# Designing a minibinder against an archaeal DUF86 domain-containing protein

Target, a DUF86 domain-containing protein from Archaea: MNDEIASKLEHLREYVTILKGYQHHQIEELQTDHTLKGAIERYLEVALECTIDIGEMIISREKLKRPESYQEVFLILGEQGILPKNFAILNSRL

Starting binder: MSLEEEIEEALEEAEEAVEVAEEMAEEGFSPKDILQLAIYVVMNLIIVLLILLSKASGLSEEEIKKILKKEKKENKKGKEFLKKMKKKLKQ

Predicted complex (target, then binder):
């Protein structure tokens, strides 16, 4: 499990590094360059997916109900007391 | 603080948080603690996106900073957790 978690964290770090590379652009360039904006949005999506995957690994290890959606991952973990309430912020943004 | 500096700060926090999460995984920390830190990474990335979307929507810098203040308040627990985990890694 920790080896799989470490693999997801490596991908998450890669996405953060890529997003940091974009910080050299001015905000005005991001407003007019739809390819650049789309790339930033996509890397946020894949970063969120890495986090959800770790949550699914915890659910599987704890032998909890299999989630049917990304939102249910955080709901199950919150109901079991595994994660604090502030995960509701991430759920609302999905 | 400028919006560009806010973006830079959020990305630096995200980078630090993911590095600490990787060390926690290598040291065999609980997956639940690792997940909490990974969420803090994503919360900082959401701040970046909020700044970009708010600017594109024509909000003033003052209005954007009000939104950021609220988001930073929610993010404060993650920052405290990051500090806690960094201390545990030194032990």
């Amino acid at each position: 499990m920790n080896d799989e978690i470490a693999s997801k964290l490596e991908h998450l770090r890669e996405y953060v590094t890529i997003l940091k590379g974009y910080q050299h652009h001015q905000i005005e360039e991001l407003q007019t360059d739809h390819t650049l904006k789309g790339a930033i949005e996509r890397y946020l999506e894949v970063a969120l997916e890495c986090t959800i995957d770790i949550g699914e690994m915890i659910i599987s290890r704890e032998k909890l109900k299999r989630p049917e959606s990304y939102q249910e991952v955080f709901l199950i973990l919150g109901e079991q007391g595994i994660l604090p309430k502030n995960f509701a912020i991430l759920n609302s943004r999905l | 603080m400028s919006l560009e500096e806010e973006i830079e700060e959020a990305l630096e926090e995200a980078e630090e948080a993911v590095e600490v999460a990787e060390e926690m995984a290598e040291e065999g920390f609980s997956p639940k603690d690792i997940l909490q830190l990974a969420i803090y990474v994503v919360m900082n990335l959401i701040i970046v996106l909020l700044i970009l979307l708010s600017k594109a929507s024509g909000l003033s810098e003052e209005e954007i900073k009000k939104i950021l203040k609220k988001e930073k308040k929610e993010n404060k627990k993650g920052k405290e957790f990051l500090k806690k985990m960094k201390k545990k890694l030194k032990q």

All structures and binding effects described here come from computation, not from experiment.

1. Mutating alanine 56 to serine, on the binder's second helix, improves predicted binding. Alanine only grazes the target's Gln31, while serine lies lightly against both Gln31 and Lys37. A small hydroxyl group plausibly suits these polar neighbours better than a methyl group. This mutant becomes the baseline.

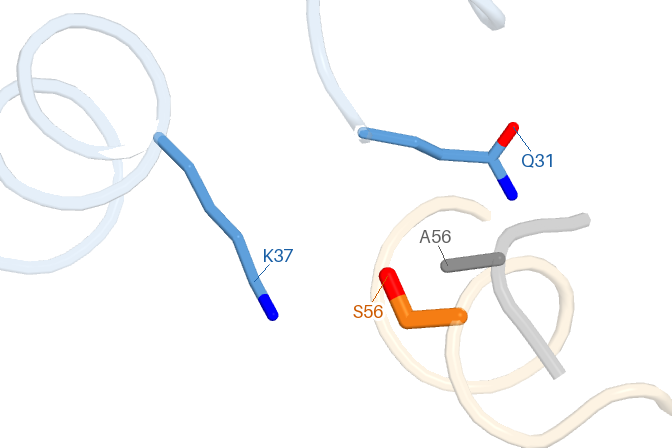
Alanine 56 to serine beside target Gln31 and Lys37, with the old side chain gray, the new one orange and target residues blue. Throughout, dashed lines are the polar contacts of just the one model drawn; the text counts only contacts that most of the models share.

2. This mutant combines glutamate 19 to histidine, glutamate 22 to lysine and leucine 49 to isoleucine, and comes out far behind in the prediction. No reliable complex is found. In the baseline, both helix 1 glutamates form salt bridges with target Arg13, and Leu49 on helix 2 rests against target Glu41 and Leu44. Replacing both acids and bringing a positive charge near the arginine is a likely cause, though no mutation is isolated.

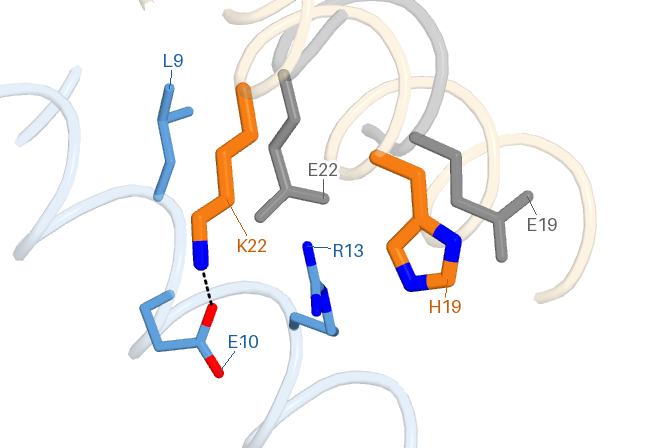
Glutamate 22 to lysine and glutamate 19 to histidine, with target Leu9, Glu10 and Arg13.

3. With valine 42 to proline in helix 2, predicted binding is essentially unchanged. Valine contacts target Leu48, whereas proline contacts Thr51, and nearby contacts are both gained and lost. Proline usually strains a helix, so this tolerance is surprising. The baseline keeps valine.

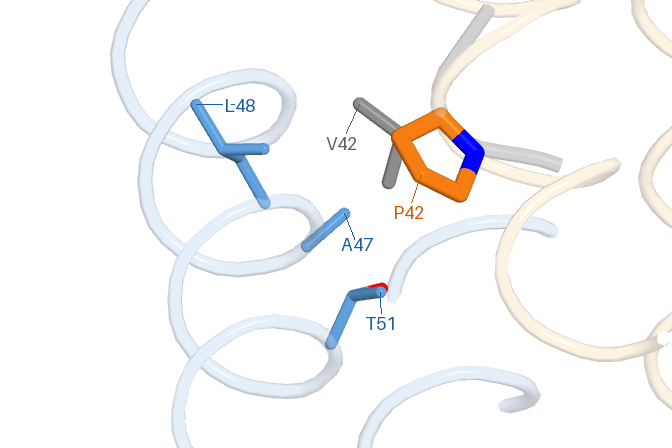
Valine 42 to proline, with target Ala47, Leu48 and Thr51.

4. Changing leucine 45 to histidine gives what is expected to be a much weaker binder. This helix 2 leucine lies against target Leu19 and Leu44, and the mutant has no dependable docked structure. A polar ring probably fits poorly between these hydrophobic side chains.

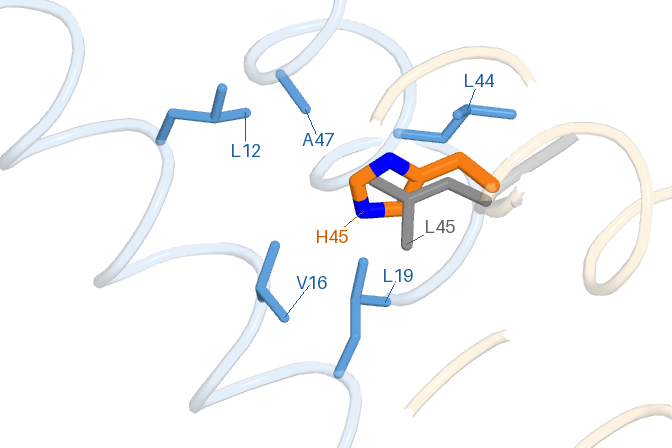
Leucine 45 to histidine, overlaid on the baseline pose, with target Leu12, Val16, Leu19, Leu44 and Ala47.

5. Alanine 25 to leucine, on helix 1, comes out ahead in the prediction. Alanine reaches only target Ala6, but leucine spans Asn2, Ile5, Ala6 and Leu9. The larger side chain appears to cover hydrophobic surface that alanine leaves open, although some contacts with target Ile27 are lost at the helix's other end. The mutation joins Ser56 in the baseline.

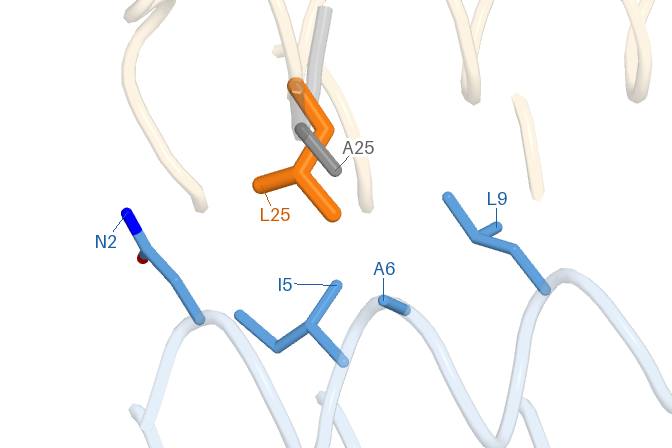
Alanine 25 to leucine, with target Asn2, Ile5, Ala6 and Leu9.

6. Replacing glutamate 15 with arginine in helix 1 greatly reduces predicted binding. The glutamate touches target Val16 and forms a salt bridge with Lys20. Arginine keeps only a contact with Lys20, presumably turning attraction into repulsion. Binder Glu12 now pairs with that lysine, but this does not rescue the mutant.

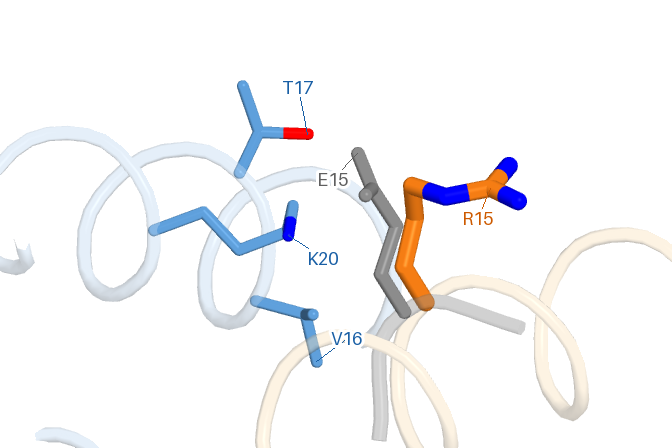
Glutamate 15 to arginine, with target Val16, Thr17 and Lys20.

7. Proline 31 to valine falls far behind in the prediction. At the start of helix 2, the proline nestles against target Met1, Ile5 and Ile58; with valine, no convincing complex emerges. Since both residues are hydrophobic, the ring's shape or its ability to start a helix may be what matters.

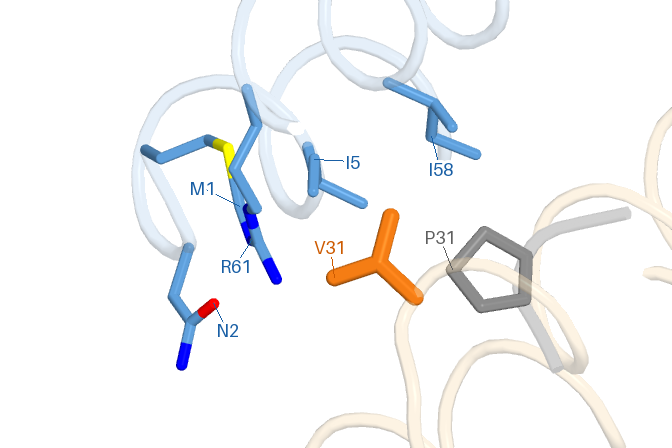
Proline 31 to valine, with target Met1, Asn2, Ile5, Ile58 and Arg61.

8. Together, glutamate 12 to glutamine, glutamate 22 to lysine and leucine 35 to arginine sharply reduce predicted binding. The mutant cannot be placed reliably on the target. Baseline Glu12 only brushes target Lys20, Glu22 pairs with Arg13, and Leu35 on helix 2 sits among Thr51, Ile54, Ile58 and Leu83. Either a charge in that hydrophobic pocket or a lysine facing Arg13 could explain the loss.

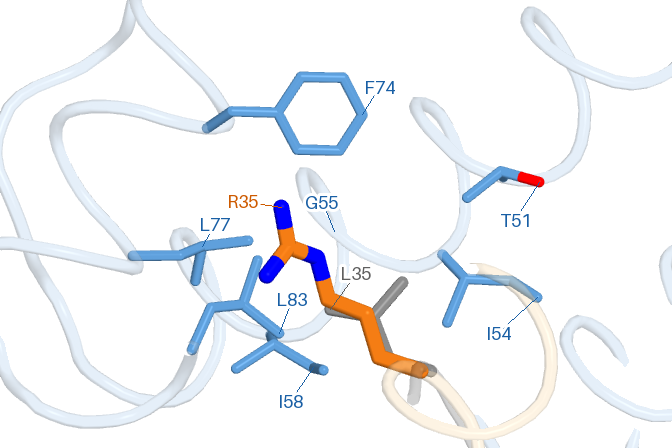
Leucine 35 to arginine, overlaid on the baseline pose, with target Thr51, Ile54, Ile58, Leu77 and Leu83.

9. The mutant with glutamate 15 to tyrosine, methionine 43 to leucine and leucine 52 to serine is expected to be a weaker binder. Tyr15 hydrogen-bonds to target Arg13 but gives up the salt bridge with Lys20. On helix 2, Leu43 meets target Leu90 more fully than methionine does, while Ser52 loses leucine's contacts with Asp33, Leu36 and Lys37. The losses seem to outweigh the gains, but their shares cannot be separated.

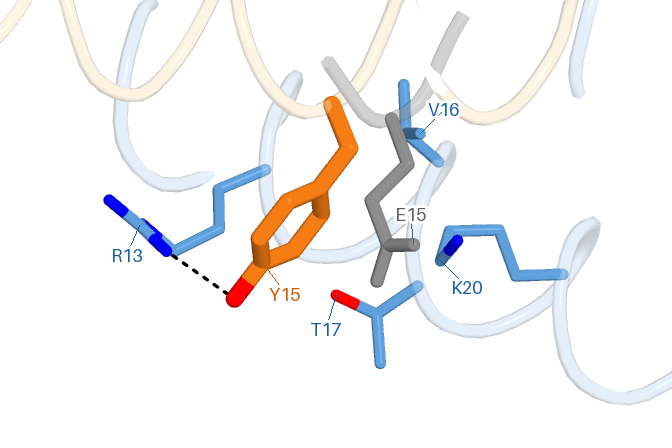
Glutamate 15 to tyrosine, with target Arg13, Val16, Thr17 and Lys20.

10. Combining isoleucine 7 to leucine, glutamate 22 to glutamine and alanine 38 to tyrosine puts the mutant far behind in the prediction. Its binding position is uncertain. In the baseline, Ile7 on helix 1 touches target Gln23, Glu22 pairs with Arg13, and Ala38 on helix 2 lies against Thr51. Crowding by a tyrosine where only a methyl group sat is one plausible explanation.

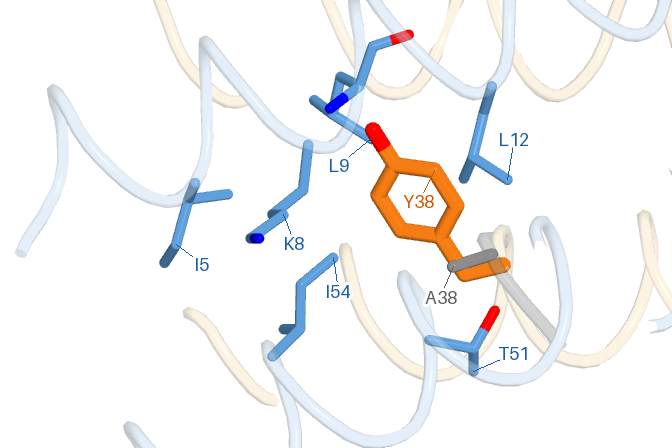
Alanine 38 to tyrosine, overlaid on the baseline pose, with target Ile5, Leu9, Leu12, Thr51 and Ile54.

11. For glutamate 74 to lysine, on helix 3, predicted binding is greatly reduced. The glutamate makes only glancing contact with target Asn86 and Arg93, and lysine retains just the former. Repulsion from Arg93 may contribute, but such slight contacts do not explain so large an effect.

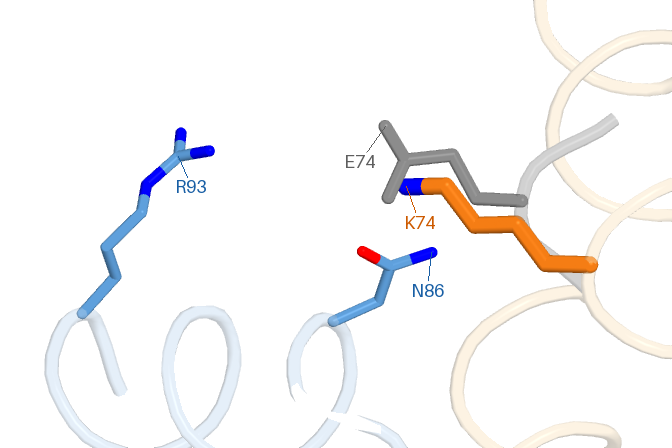
Glutamate 74 to lysine, with target Asn86 and Arg93.

12. Methionine 43 to glutamine, leucine 49 to valine and leucine 53 to arginine, all on helix 2, yield what is expected to be a much stronger binder. Leu53 rests on target Lys37, whereas Arg53 forms a salt bridge with Glu41. Position 49 shifts from target Ile40 and Glu41 to Glu41 and Leu44, and position 43 remains marginal near Leu90. The new charge pair is an appealing explanation, but the gain belongs to the set. All three mutations enter the baseline.

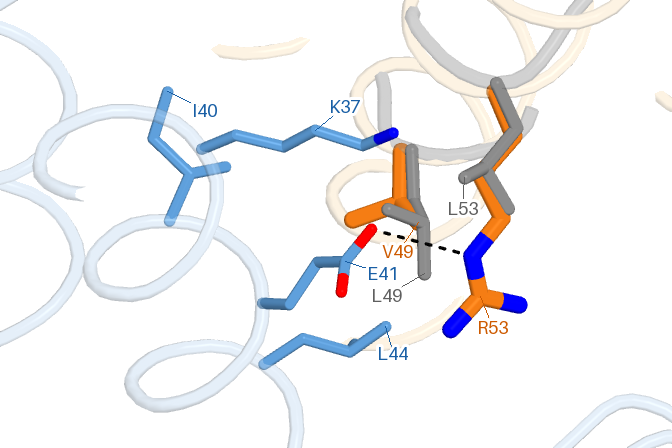
Leucine 49 to valine and leucine 53 to arginine, with target Lys37, Ile40, Glu41 and Leu44.

13. Predicted binding is much reduced by glutamate 12 to methionine, leucine 35 to glutamine and isoleucine 39 to methionine. Met12 loses the salt bridge that Glu12 now makes with target Lys20. Gln35 hydrogen-bonds to the backbone of target Thr51, but puts a polar amide against Ile54 and Ile58. Met39 keeps isoleucine's contacts with target Leu83 and Phe87 and adds Thr51. The lost charge pair and the polar group in the pocket are both suspects.

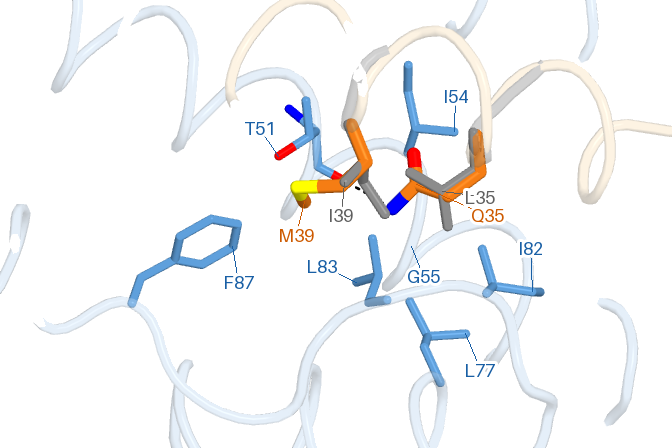
Leucine 35 to glutamine and isoleucine 39 to methionine, with target Thr51, Ile54, Leu77, Leu83 and Phe87.

14. Lysine 55 to valine, late in helix 2, leaves predicted binding about the same. Both residues lie against target Ile27 and Gln31, and valine also has a hydrogen bond to the Gln31 backbone. The positive charge seems dispensable here. The baseline retains lysine.

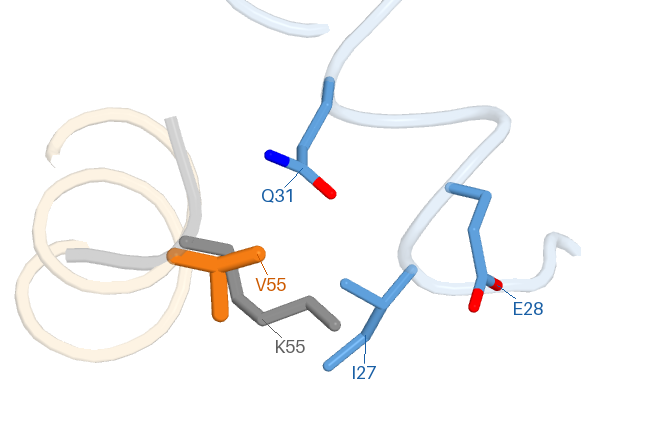
Lysine 55 to valine, with target Ile27, Glu28 and Gln31.

15. Isoleucine 7 to tyrosine comes out level in the prediction. The ring keeps the contact with target Ile27 and extends to Leu30, while binder Glu8 loses touch with Gln23. This edge of the interface apparently has room for bulk without rewarding it, and isoleucine stays.

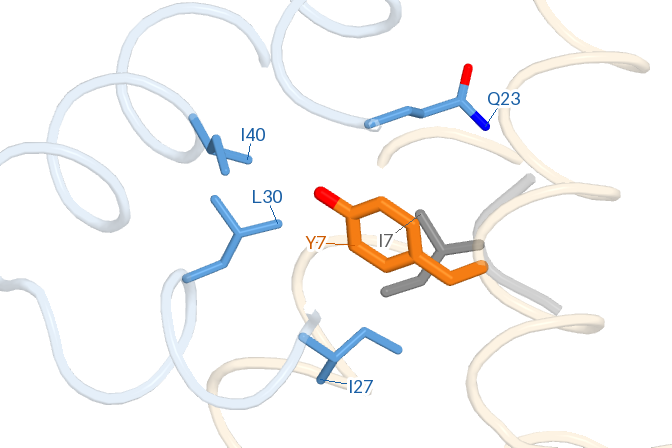
Isoleucine 7 to tyrosine, with target Gln23, Ile27, Leu30 and Ile40.

16. With glutamate 22 to glutamine alone, predicted binding is effectively unchanged. Glutamine still touches target Leu9 and replaces the salt bridge to Arg13 with a hydrogen bond. A neutral partner thus seems sufficient, which points toward the other mutations in mutant 10, although that baseline differed. Glutamate is retained.

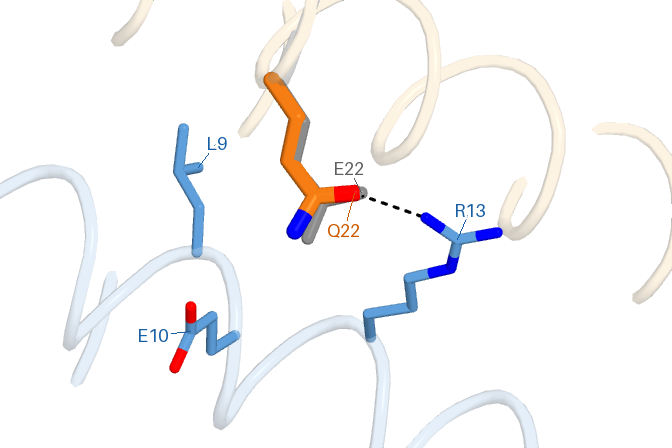
Glutamate 22 to glutamine, with target Leu9, Glu10 and Arg13.

The best design is mutant 12, which carries Leu25, Gln43, Val49, Arg53 and Ser56 and is expected to be a much stronger binder than the starting design. In its confidently modelled complex, Ser56 hydrogen-bonds to target Lys37 and the backbone of Gln31.

Final binder: MSLEEEIEEALEEAEEAVEVAEEMLEEGFSPKDILQLAIYVVQNLIIVVLILRSKSSGLSEEEIKKILKKEKKENKKGKEFLKKMKKKLKQ

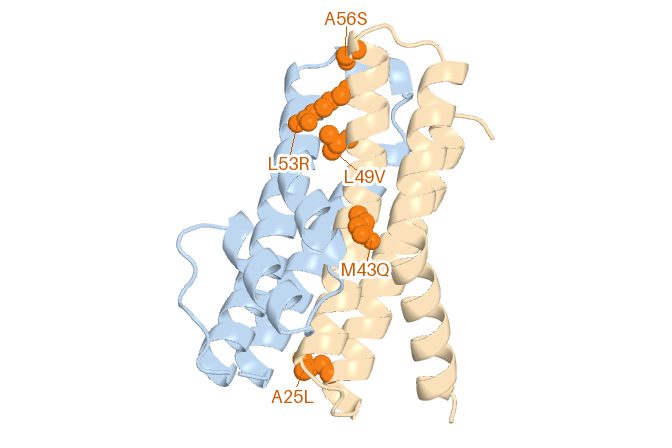
The final complex, with the target pale blue, the binder pale orange and side chains that differ from the start as orange spheres.

Against this target, the predictions favor a hydrophobic core on binder helices 1 and 2. Leu25 covers target Ile5, Ala6 and Leu9, Pro31 meets Met1, Ile5 and Ile58, Leu35 sits against Ile54 and Ile58, and Leu45 rests on Leu19. Around that core they favor complementary polar groups: acids at binder positions 12 and 15 for target Lys20, an acid at 19 and glutamate or glutamine at 22 for Arg13, and serine at 56. Arg53 facing target Glu41 is favored as part of a set with Gln43 and Val49. Binder positions 7, 42 and 55 tolerate the substitutions tried.

The predictions disfavor positive charge at binder positions 15 and 74, histidine at 45 and valine at 31. Lysine at 22, polar residues at 35, a bulky ring at 38 and serine at 52 also look best avoided, though that evidence comes only from combined mutations.